Mutations in a nanobody directed at a Luteibacter DUF6968 domain-containing protein

Target sequence: MTNTFNKTSIAFEFDHKYGKSACLLIGTPIRLCEDEWQCPYQFVGLSNTKTRWISGADAYQSLVLAIRVAAAVFSQLEEVQDGTVTWLGSSNLALFKTSEP

Starting nanobody sequence: QVQLQESGGGLVQAGGSLRLSCTASGRTSTISLMGWFRQAPGKDREFVAAINRGGGSADNAGSVKGRFTISRDNAKNTVYLQMNSLKPEDTAVYYCAALGLINPPRGMFSVYWGQGTQVTVSS

Predicted complex (target, then binder):
């Protein structure tokens, strides 16, 4: 229970207007019981750094939900709203959108 | 893939200093951020500091403010953590981490971890 990111699955690296380091870490889902999995996410280098645990019925659901919740939280961060931090030039982690010209 | 090797841990008296090193090998051209996390017994792994290829850094200001400095030598694929004014509360296993670019889609990275190096600060 205490080793949140020793098997981190993926990360998203952000651009920072002043060149600082910032990213989002998505950990590996962990099974709590037969019908409950939790997936952690954590922002690094931003104002909200608390590890959050997102529940799902299986590993896949907990992971997808963690990414979606993290994306929603990202769009609301002060650093993102004022344009300091972007992901690929955007204030939105539109992970499920198609590319637009 | 990418392998990370930490060094520089050990036993030190409170108020002392240590310098940790972490060298990446393998597919190092894909590495972006490098950094350090630590884990004390019975606690969750805690972010310490990170640095990008351009030298821009971030640290956990609440726990290490002003005492730790991260730096990076891109030519050697090595990140350093200079730890000063060490306290018993800094006792932990320190883990090197690196972000390696995944094949498309862009903007996503795998996270690689070292095996850890023990730092023990005696009172």
């Amino acid at each position: 229970m205490t080793n949140t990111f020793n098997k981190t699955s993926i990360a998203f690296e952000f651009d920072h207007k002043y060149g600082k380091s910032a990213c989002l870490l998505i950990g590996t889902p962990i099974r709590l019981c037969e019908d409950e999995w939790q997936c952690p996410y954590q922002f690094v280098g931003l104002s909200n750094t608390k590890t959050r645990w997102i529940s799902g019925a299986d590993a896949y659901q907990s992971l997808v939900l963690a990414i979606r919740v993290a994306a929603a939280v990202f769009s609301q961060l002060e650093e993102v709203q004022d344009g300091t931090v972007t992901w690929l030039g955007s204030s939105n982690l539109a992970l499920f959108k198609t590319s637009e010209p | 893939q990418v392998q990370l090797q930490e060094s520089g841990g050990g036993l030190v008296q409170a108020g002392g200093s240590l310098r940790l090193s972490c060298t990446a090998s393998g597919r190092t051209s894909t590495i972006s951020l490098m950094g350090w996390f630590r884990q004390a017994p019975g606690k969750d792994r805690e972010f310490v500091a990170a640095i990008n290829r351009g030298g821009g850094s971030a640290d956990n200001a609440g726990s290490v403010k002003g005492r730790f400095t991260i730096s990076r030598d891109n030519a050697k694929n090595t990140v350093y953590l200079q730890m000063n004014s060490l306290k018993p509360e800094d006792t932990a296993v320190y883990y090197c981490a690196a972000l390696g670019l995944i094949n498309p889609p862009r903007g996503m990275f795998s996270v690689y971890w070292g095996q850890g190096t023990q730092v023990t600060v005696s009172s």

The site on the DUF6968 domain-containing protein comprised strand residues, including Ile10 to Glu13, Cys23, Leu25 and Val44, and loops bearing Phe5, Gly19, Ser21, Trp87 and Leu88. The nanobody met it with all three binding loops (CDR1 to CDR3) and part of its framework. Residues are numbered sequentially along each chain. All structures and binding outcomes were predicted by computer, not measured. Each design was built on and compared with the best so far, termed the template.

Changing leucine 99 to alanine in CDR3 gave a far weaker predicted binder. Leu99 had packed against target Ala11 and Cys23, which a lone methyl group probably could not reach. The variant had no reliable modelled pose.

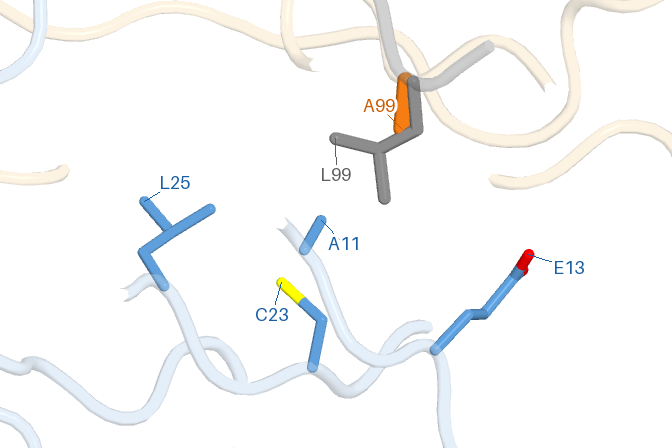
Leucine 99 to alanine near target Ala11, Glu13, Cys23 and Leu25, with the old side chain gray, the new one orange and target residues blue. The close-ups each come from a single predicted structure, whose polar contacts are dashed; the discussion ignores those that don't recur across predictions.

In the serine 57 to phenylalanine variant, predicted binding was much weaker than in the template. This CDR2 serine had only grazed target Lys20 and Ser21. The variant could not be placed with confidence, and such marginal contacts did not explain the loss.

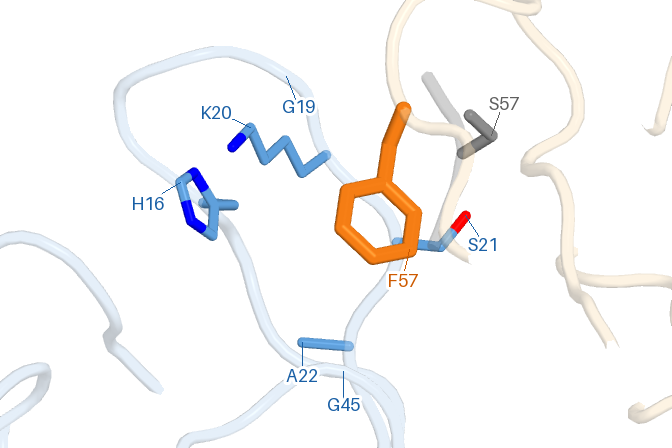
Serine 57 to phenylalanine, overlaid on the template's pose near target Gly19, Lys20 and Ser21.

Mutating serine 32 to histidine rendered the nanobody far less potent at binding in the prediction. Ser32, in CDR1, had hydrogen-bonded to target Glu13. No dependable pose emerged; the larger ring may have been unable to reproduce the geometry of the small hydroxyl.

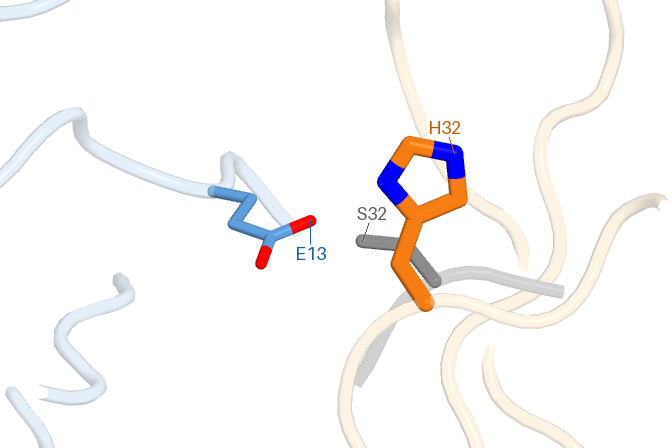
Serine 32 to histidine beside target Glu13.

With glycine 56 changed to asparagine, the design was predicted to underperform the template by a wide margin. The backbone of Gly56, in CDR2, had hydrogen-bonded to target Ser21. The new pose was uncertain, but a side chain could have crowded this approach or restricted the loop's shape.

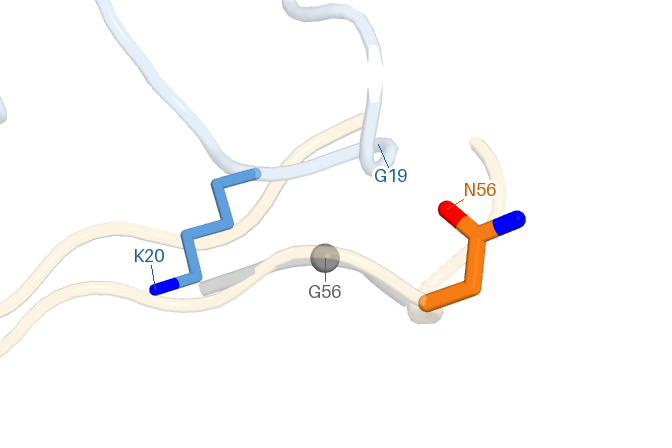
Glycine 56 to asparagine, overlaid on the template's pose near target Gly19 and Lys20.

Against the template, the glycine 107 to asparagine variant won on predicted affinity. Gly107, in CDR3, had made a backbone hydrogen bond to target Trp87; Asn107 instead bonded to the backbone of target Glu13 and packed against Leu88. Neighboring Arg106 gave up Leu88, took over the backbone bond to Trp87 and bonded to the backbone of target Lys97. The amide apparently gave the loop an extra anchor, and this design became the template.

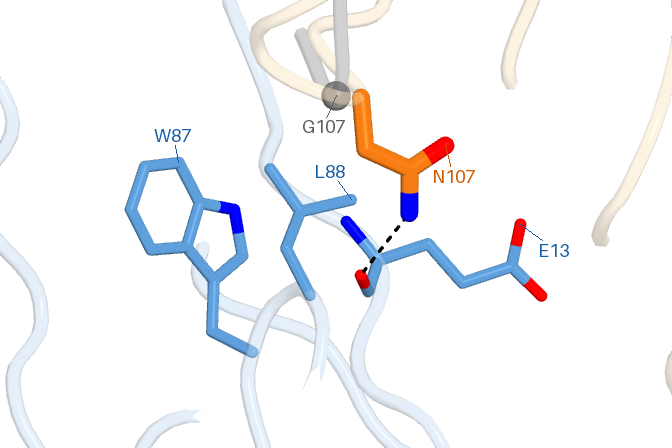
Glycine 107 to asparagine among target Glu13, Trp87 and Leu88.

Leucine 99 to tyrosine was combined with phenylalanine 109 to leucine, and predicted binding was greatly diminished. Both CDR3 residues had packed on target Ala11, with Leu99 also touching Cys23, and Phe109 touching Glu13 and pairing with the Ala11 backbone. No reliable pose was found, and this design could not separate the two effects.

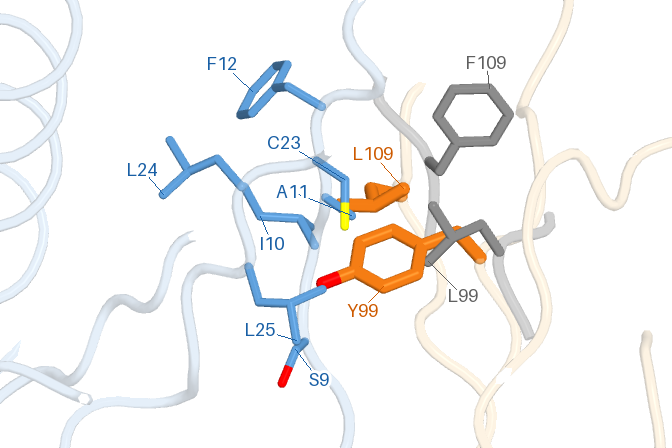
Leucine 99 to tyrosine and phenylalanine 109 to leucine, overlaid on the template's pose near target Ala11, Phe12, Cys23 and Leu25.

Swapping serine 110 to aspartate left predicted binding about equal to the template's. Either CDR3 side chain merely brushed target Ser9, which probably explained why the charge was tolerated. The bond from nanobody Arg106 to target Lys97 disappeared without evident cost. Ser110 was retained.

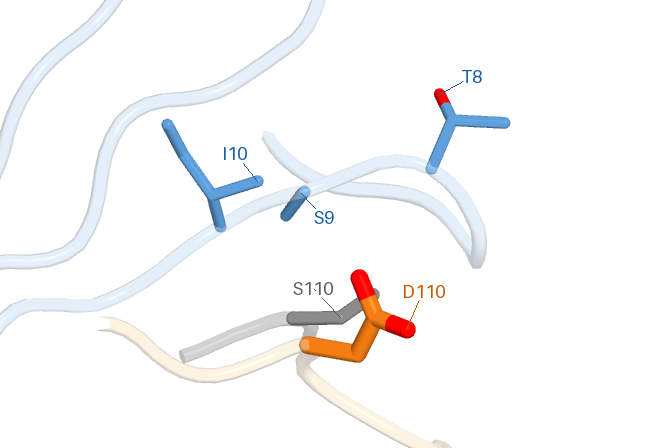
Serine 110 to aspartate near target Thr8, Ser9 and Ile10.

In the variant pairing phenylalanine 109 to leucine with serine 110 to leucine, computed binding was far weaker. Leu109 kept the contacts with target Ala11 and Glu13, and Leu110 only skimmed Ser9 and Ile10. Nanobody Arg106, however, lost its bonds to target Trp87 and Lys97. The loop may have shifted, though neither mutation could be singled out.

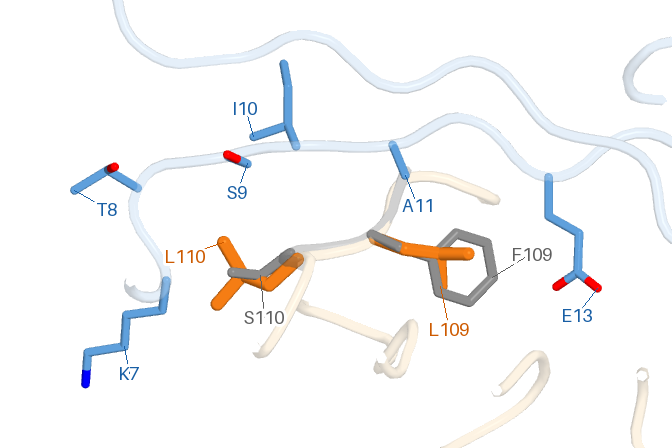
Phenylalanine 109 to leucine and serine 110 to leucine along target Ser9, Ile10, Ala11 and Glu13.

Alanine 50 to proline together with phenylalanine 109 to lysine made the nanobody a much poorer predicted binder, with no trustworthy pose. Ala50, in CDR2, had lain at the fringe of target Ser21 and Val44. Proline could have distorted the backbone there, or lysine could have been a poor substitute for the ring packed on target Ala11 and Glu13.

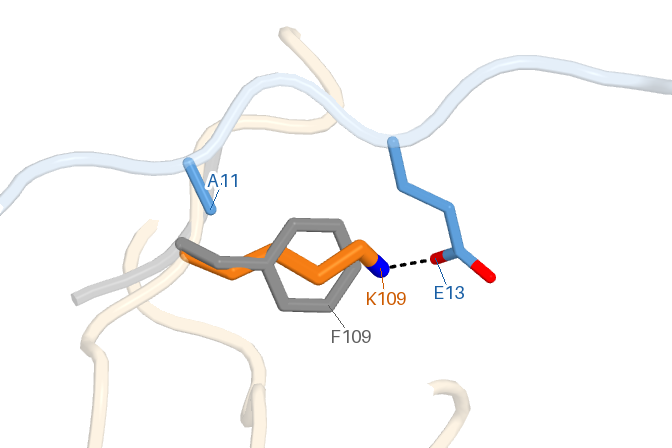
Phenylalanine 109 to lysine near target Ala11 and Glu13.

With isoleucine in place of leucine 33, the design outperformed the template in predicted binding. Both CDR1 residues packed on target Glu13, Ser21 and Cys23, while the contacts of nanobody Ala58 with Ser21 and of Arg106 with Lys97 were lost. These changes did not explain the gain, although isoleucine's branching may have fitted better. Ile33 was carried forward.

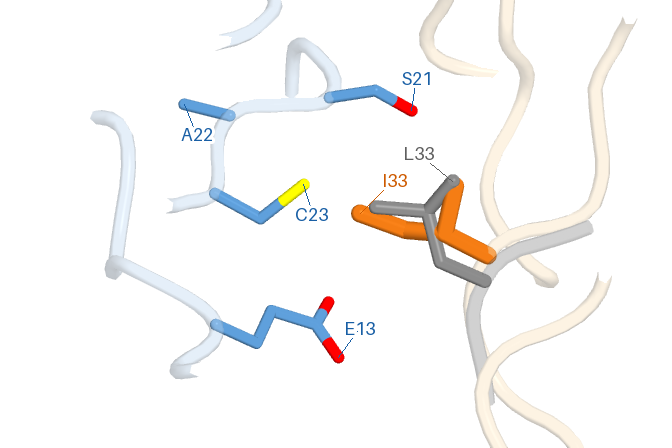
Leucine 33 to isoleucine against target Glu13, Ser21, Ala22 and Cys23.

The variant combining proline 105 to arginine and arginine 106 to leucine, both in CDR3, beat the template on predicted affinity. Arg105, like the proline, scarcely reached target Leu88. Leu106 kept the backbone bond to target Trp87 and added packing against it. That hydrophobic contact was a plausible contributor, but the mutations were not tested separately. Both entered the template.

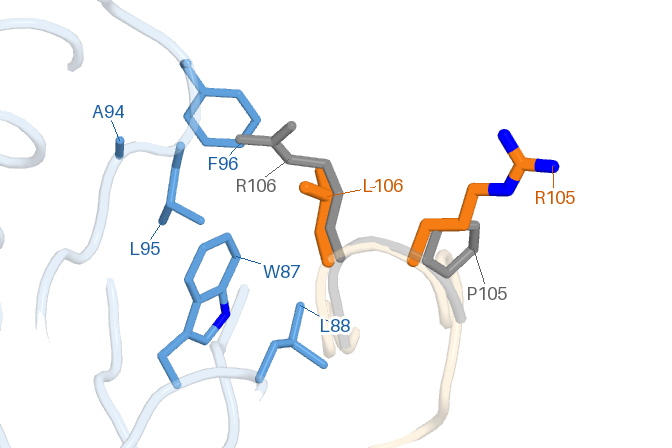
Proline 105 to arginine and arginine 106 to leucine near target Trp87, Leu88 and Leu95.

Serine 57 was mutated to tyrosine, and predicted binding was essentially preserved. Tyr57, like the serine, made only glancing contact with target Lys20 and Ser21. Ring size alone therefore seemed unlikely to explain the phenylalanine result; the hydroxyl or the different template may have mattered. Ser57 was kept.

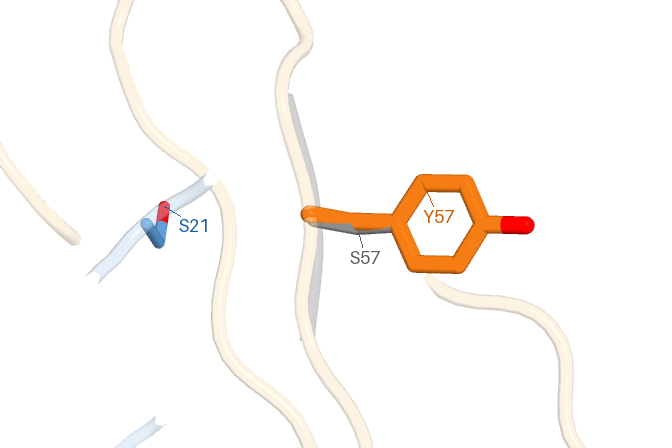
Serine 57 to tyrosine beside target Ser21.

Introducing leucine 99 to tyrosine alone produced a far weaker predicted binder, without a dependable pose. In this template Leu99 packed on target Ala11, Glu13 and Cys23. Taken with the alanine result, this suggested a space suited to a medium-sized aliphatic side chain.

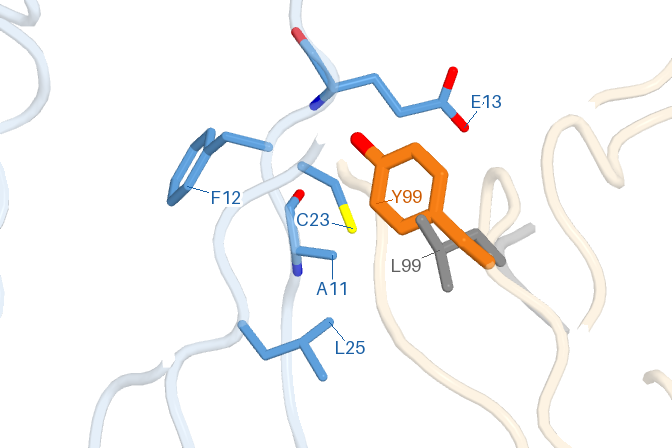
Leucine 99 to tyrosine, overlaid on the template's pose near target Ala11, Glu13, Cys23 and Leu25.

In the methionine 108 to glycine and phenylalanine 109 to leucine variant, modelled binding fell far below the template's. In CDR3, Met108 had packed on target Phe12 and Phe109 on Glu13. The pose was uncertain, and lost packing or a looser backbone could have been responsible.

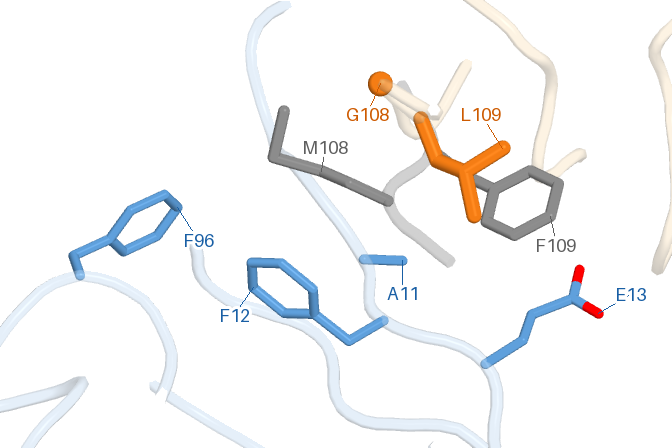
Methionine 108 to glycine and phenylalanine 109 to leucine, overlaid on the template's pose near target Ala11, Phe12 and Glu13.

Changing asparagine 52 to leucine rendered predicted binding far less potent. Asn52, in CDR2, had bonded to the backbone of target Gly19 and, through its own backbone, to Ser21. The variant was not reliably placed. Leucine is similar in size but has no side-chain hydrogen-bonding group, suggesting that the amide mattered.

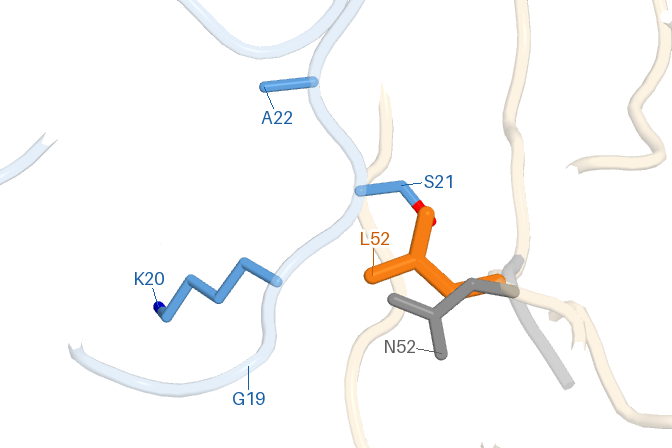
Asparagine 52 to leucine, overlaid on the template's pose near target Gly19, Lys20 and Ser21.

With leucine 106 changed to methionine, the design roughly matched the template in predicted binding. Met106 kept the backbone bond to target Trp87 but packed on Leu95 instead of Trp87, so one hydrophobic contact apparently replaced another. Leu106 stayed.

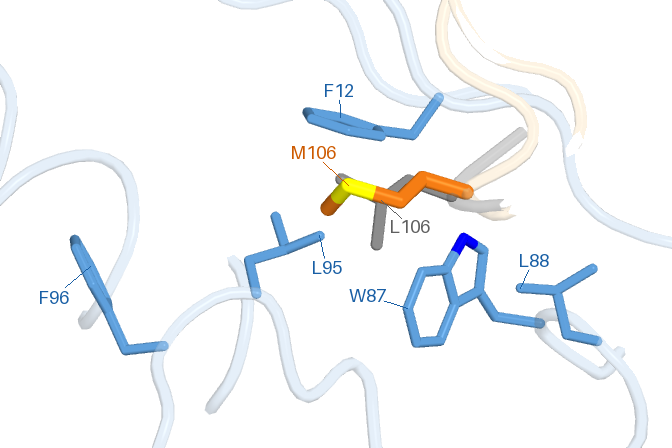
Leucine 106 to methionine near target Trp87, Leu88, Leu95 and Phe96.

Against the template, the leucine 106 to serine variant lost on predicted affinity. Ser106 preserved the backbone bond to target Trp87 but lost the packing and gained none elsewhere. Together with the methionine result, this implied that a sizeable hydrophobic side chain contributed here.

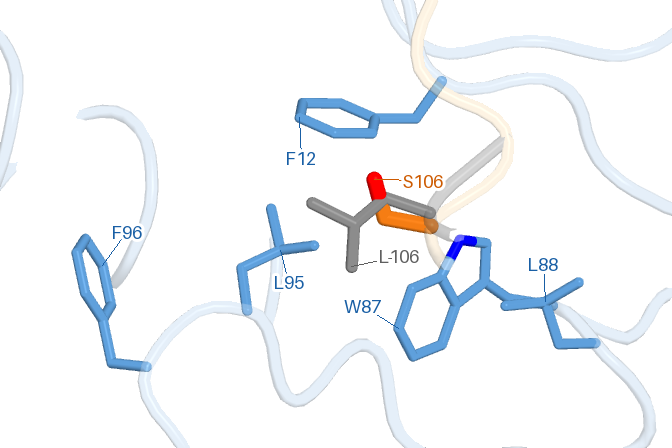
Leucine 106 to serine near target Trp87, Leu88, Leu95 and Phe96.

Asparagine 52 to threonine was paired with methionine 108 to tryptophan, and predicted binding was sharply diminished, with no credible pose. The shorter threonine may have missed the backbone of target Gly19, or tryptophan may have been too bulky beside target Phe12. Their effects could not be distinguished.

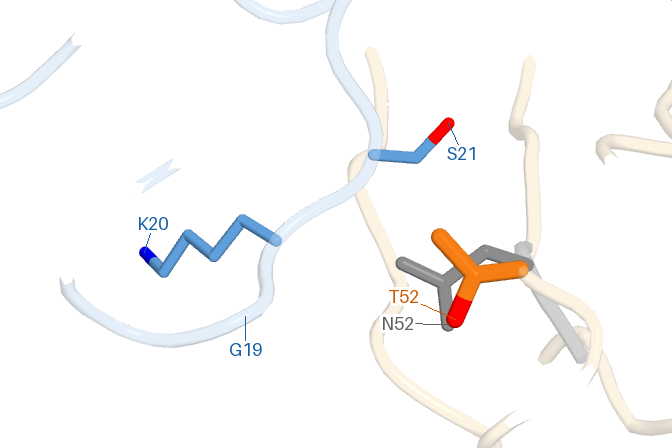
Asparagine 52 to threonine near target Gly19, Lys20 and Ser21.

The best design carried leucine 33 to isoleucine, proline 105 to arginine, arginine 106 to leucine and glycine 107 to asparagine. It had a confidently modelled interface and was predicted to bind far better than the starting nanobody.

Final sequence: QVQLQESGGGLVQAGGSLRLSCTASGRTSTISIMGWFRQAPGKDREFVAAINRGGGSADNAGSVKGRFTISRDNAKNTVYLQMNSLKPEDTAVYYCAALGLINPRLNMFSVYWGQGTQVTVSS

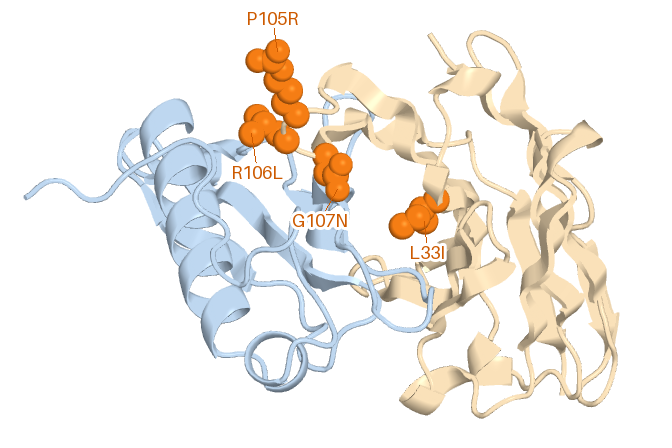
The final complex, with the target pale blue, the nanobody pale orange and the side chains that differ from the start shown as orange spheres.

Overall, the predictions favored a CDR3 anchored along the target strand, with Val111, Phe109 and Asn107 pairing backbone to backbone with target Ser9, Ala11 and Glu13. They favored aliphatic packing around target Cys23 from Ile33 and Leu99, and leucine or methionine at nanobody position 106, near target Trp87 and Leu95. The preferred polar anchors were Ser32 and Asn107 for target Glu13 and Asn52 for target Gly19, with glycine kept at position 56. Framework Phe37, Phe47 and Trp113 also packed on the target but were not varied.

The predictions disfavored alanine or tyrosine at nanobody position 99, histidine at 32, asparagine at 56, leucine at 52 and serine at 106. Met108 and Phe109 appeared worth keeping, although they were only changed in double mutants, all far weaker in predicted binding. Peripheral positions offered no computed gain: aspartate at 110 and tyrosine at 57 were tolerated, whereas phenylalanine at 57 was not on the starting template.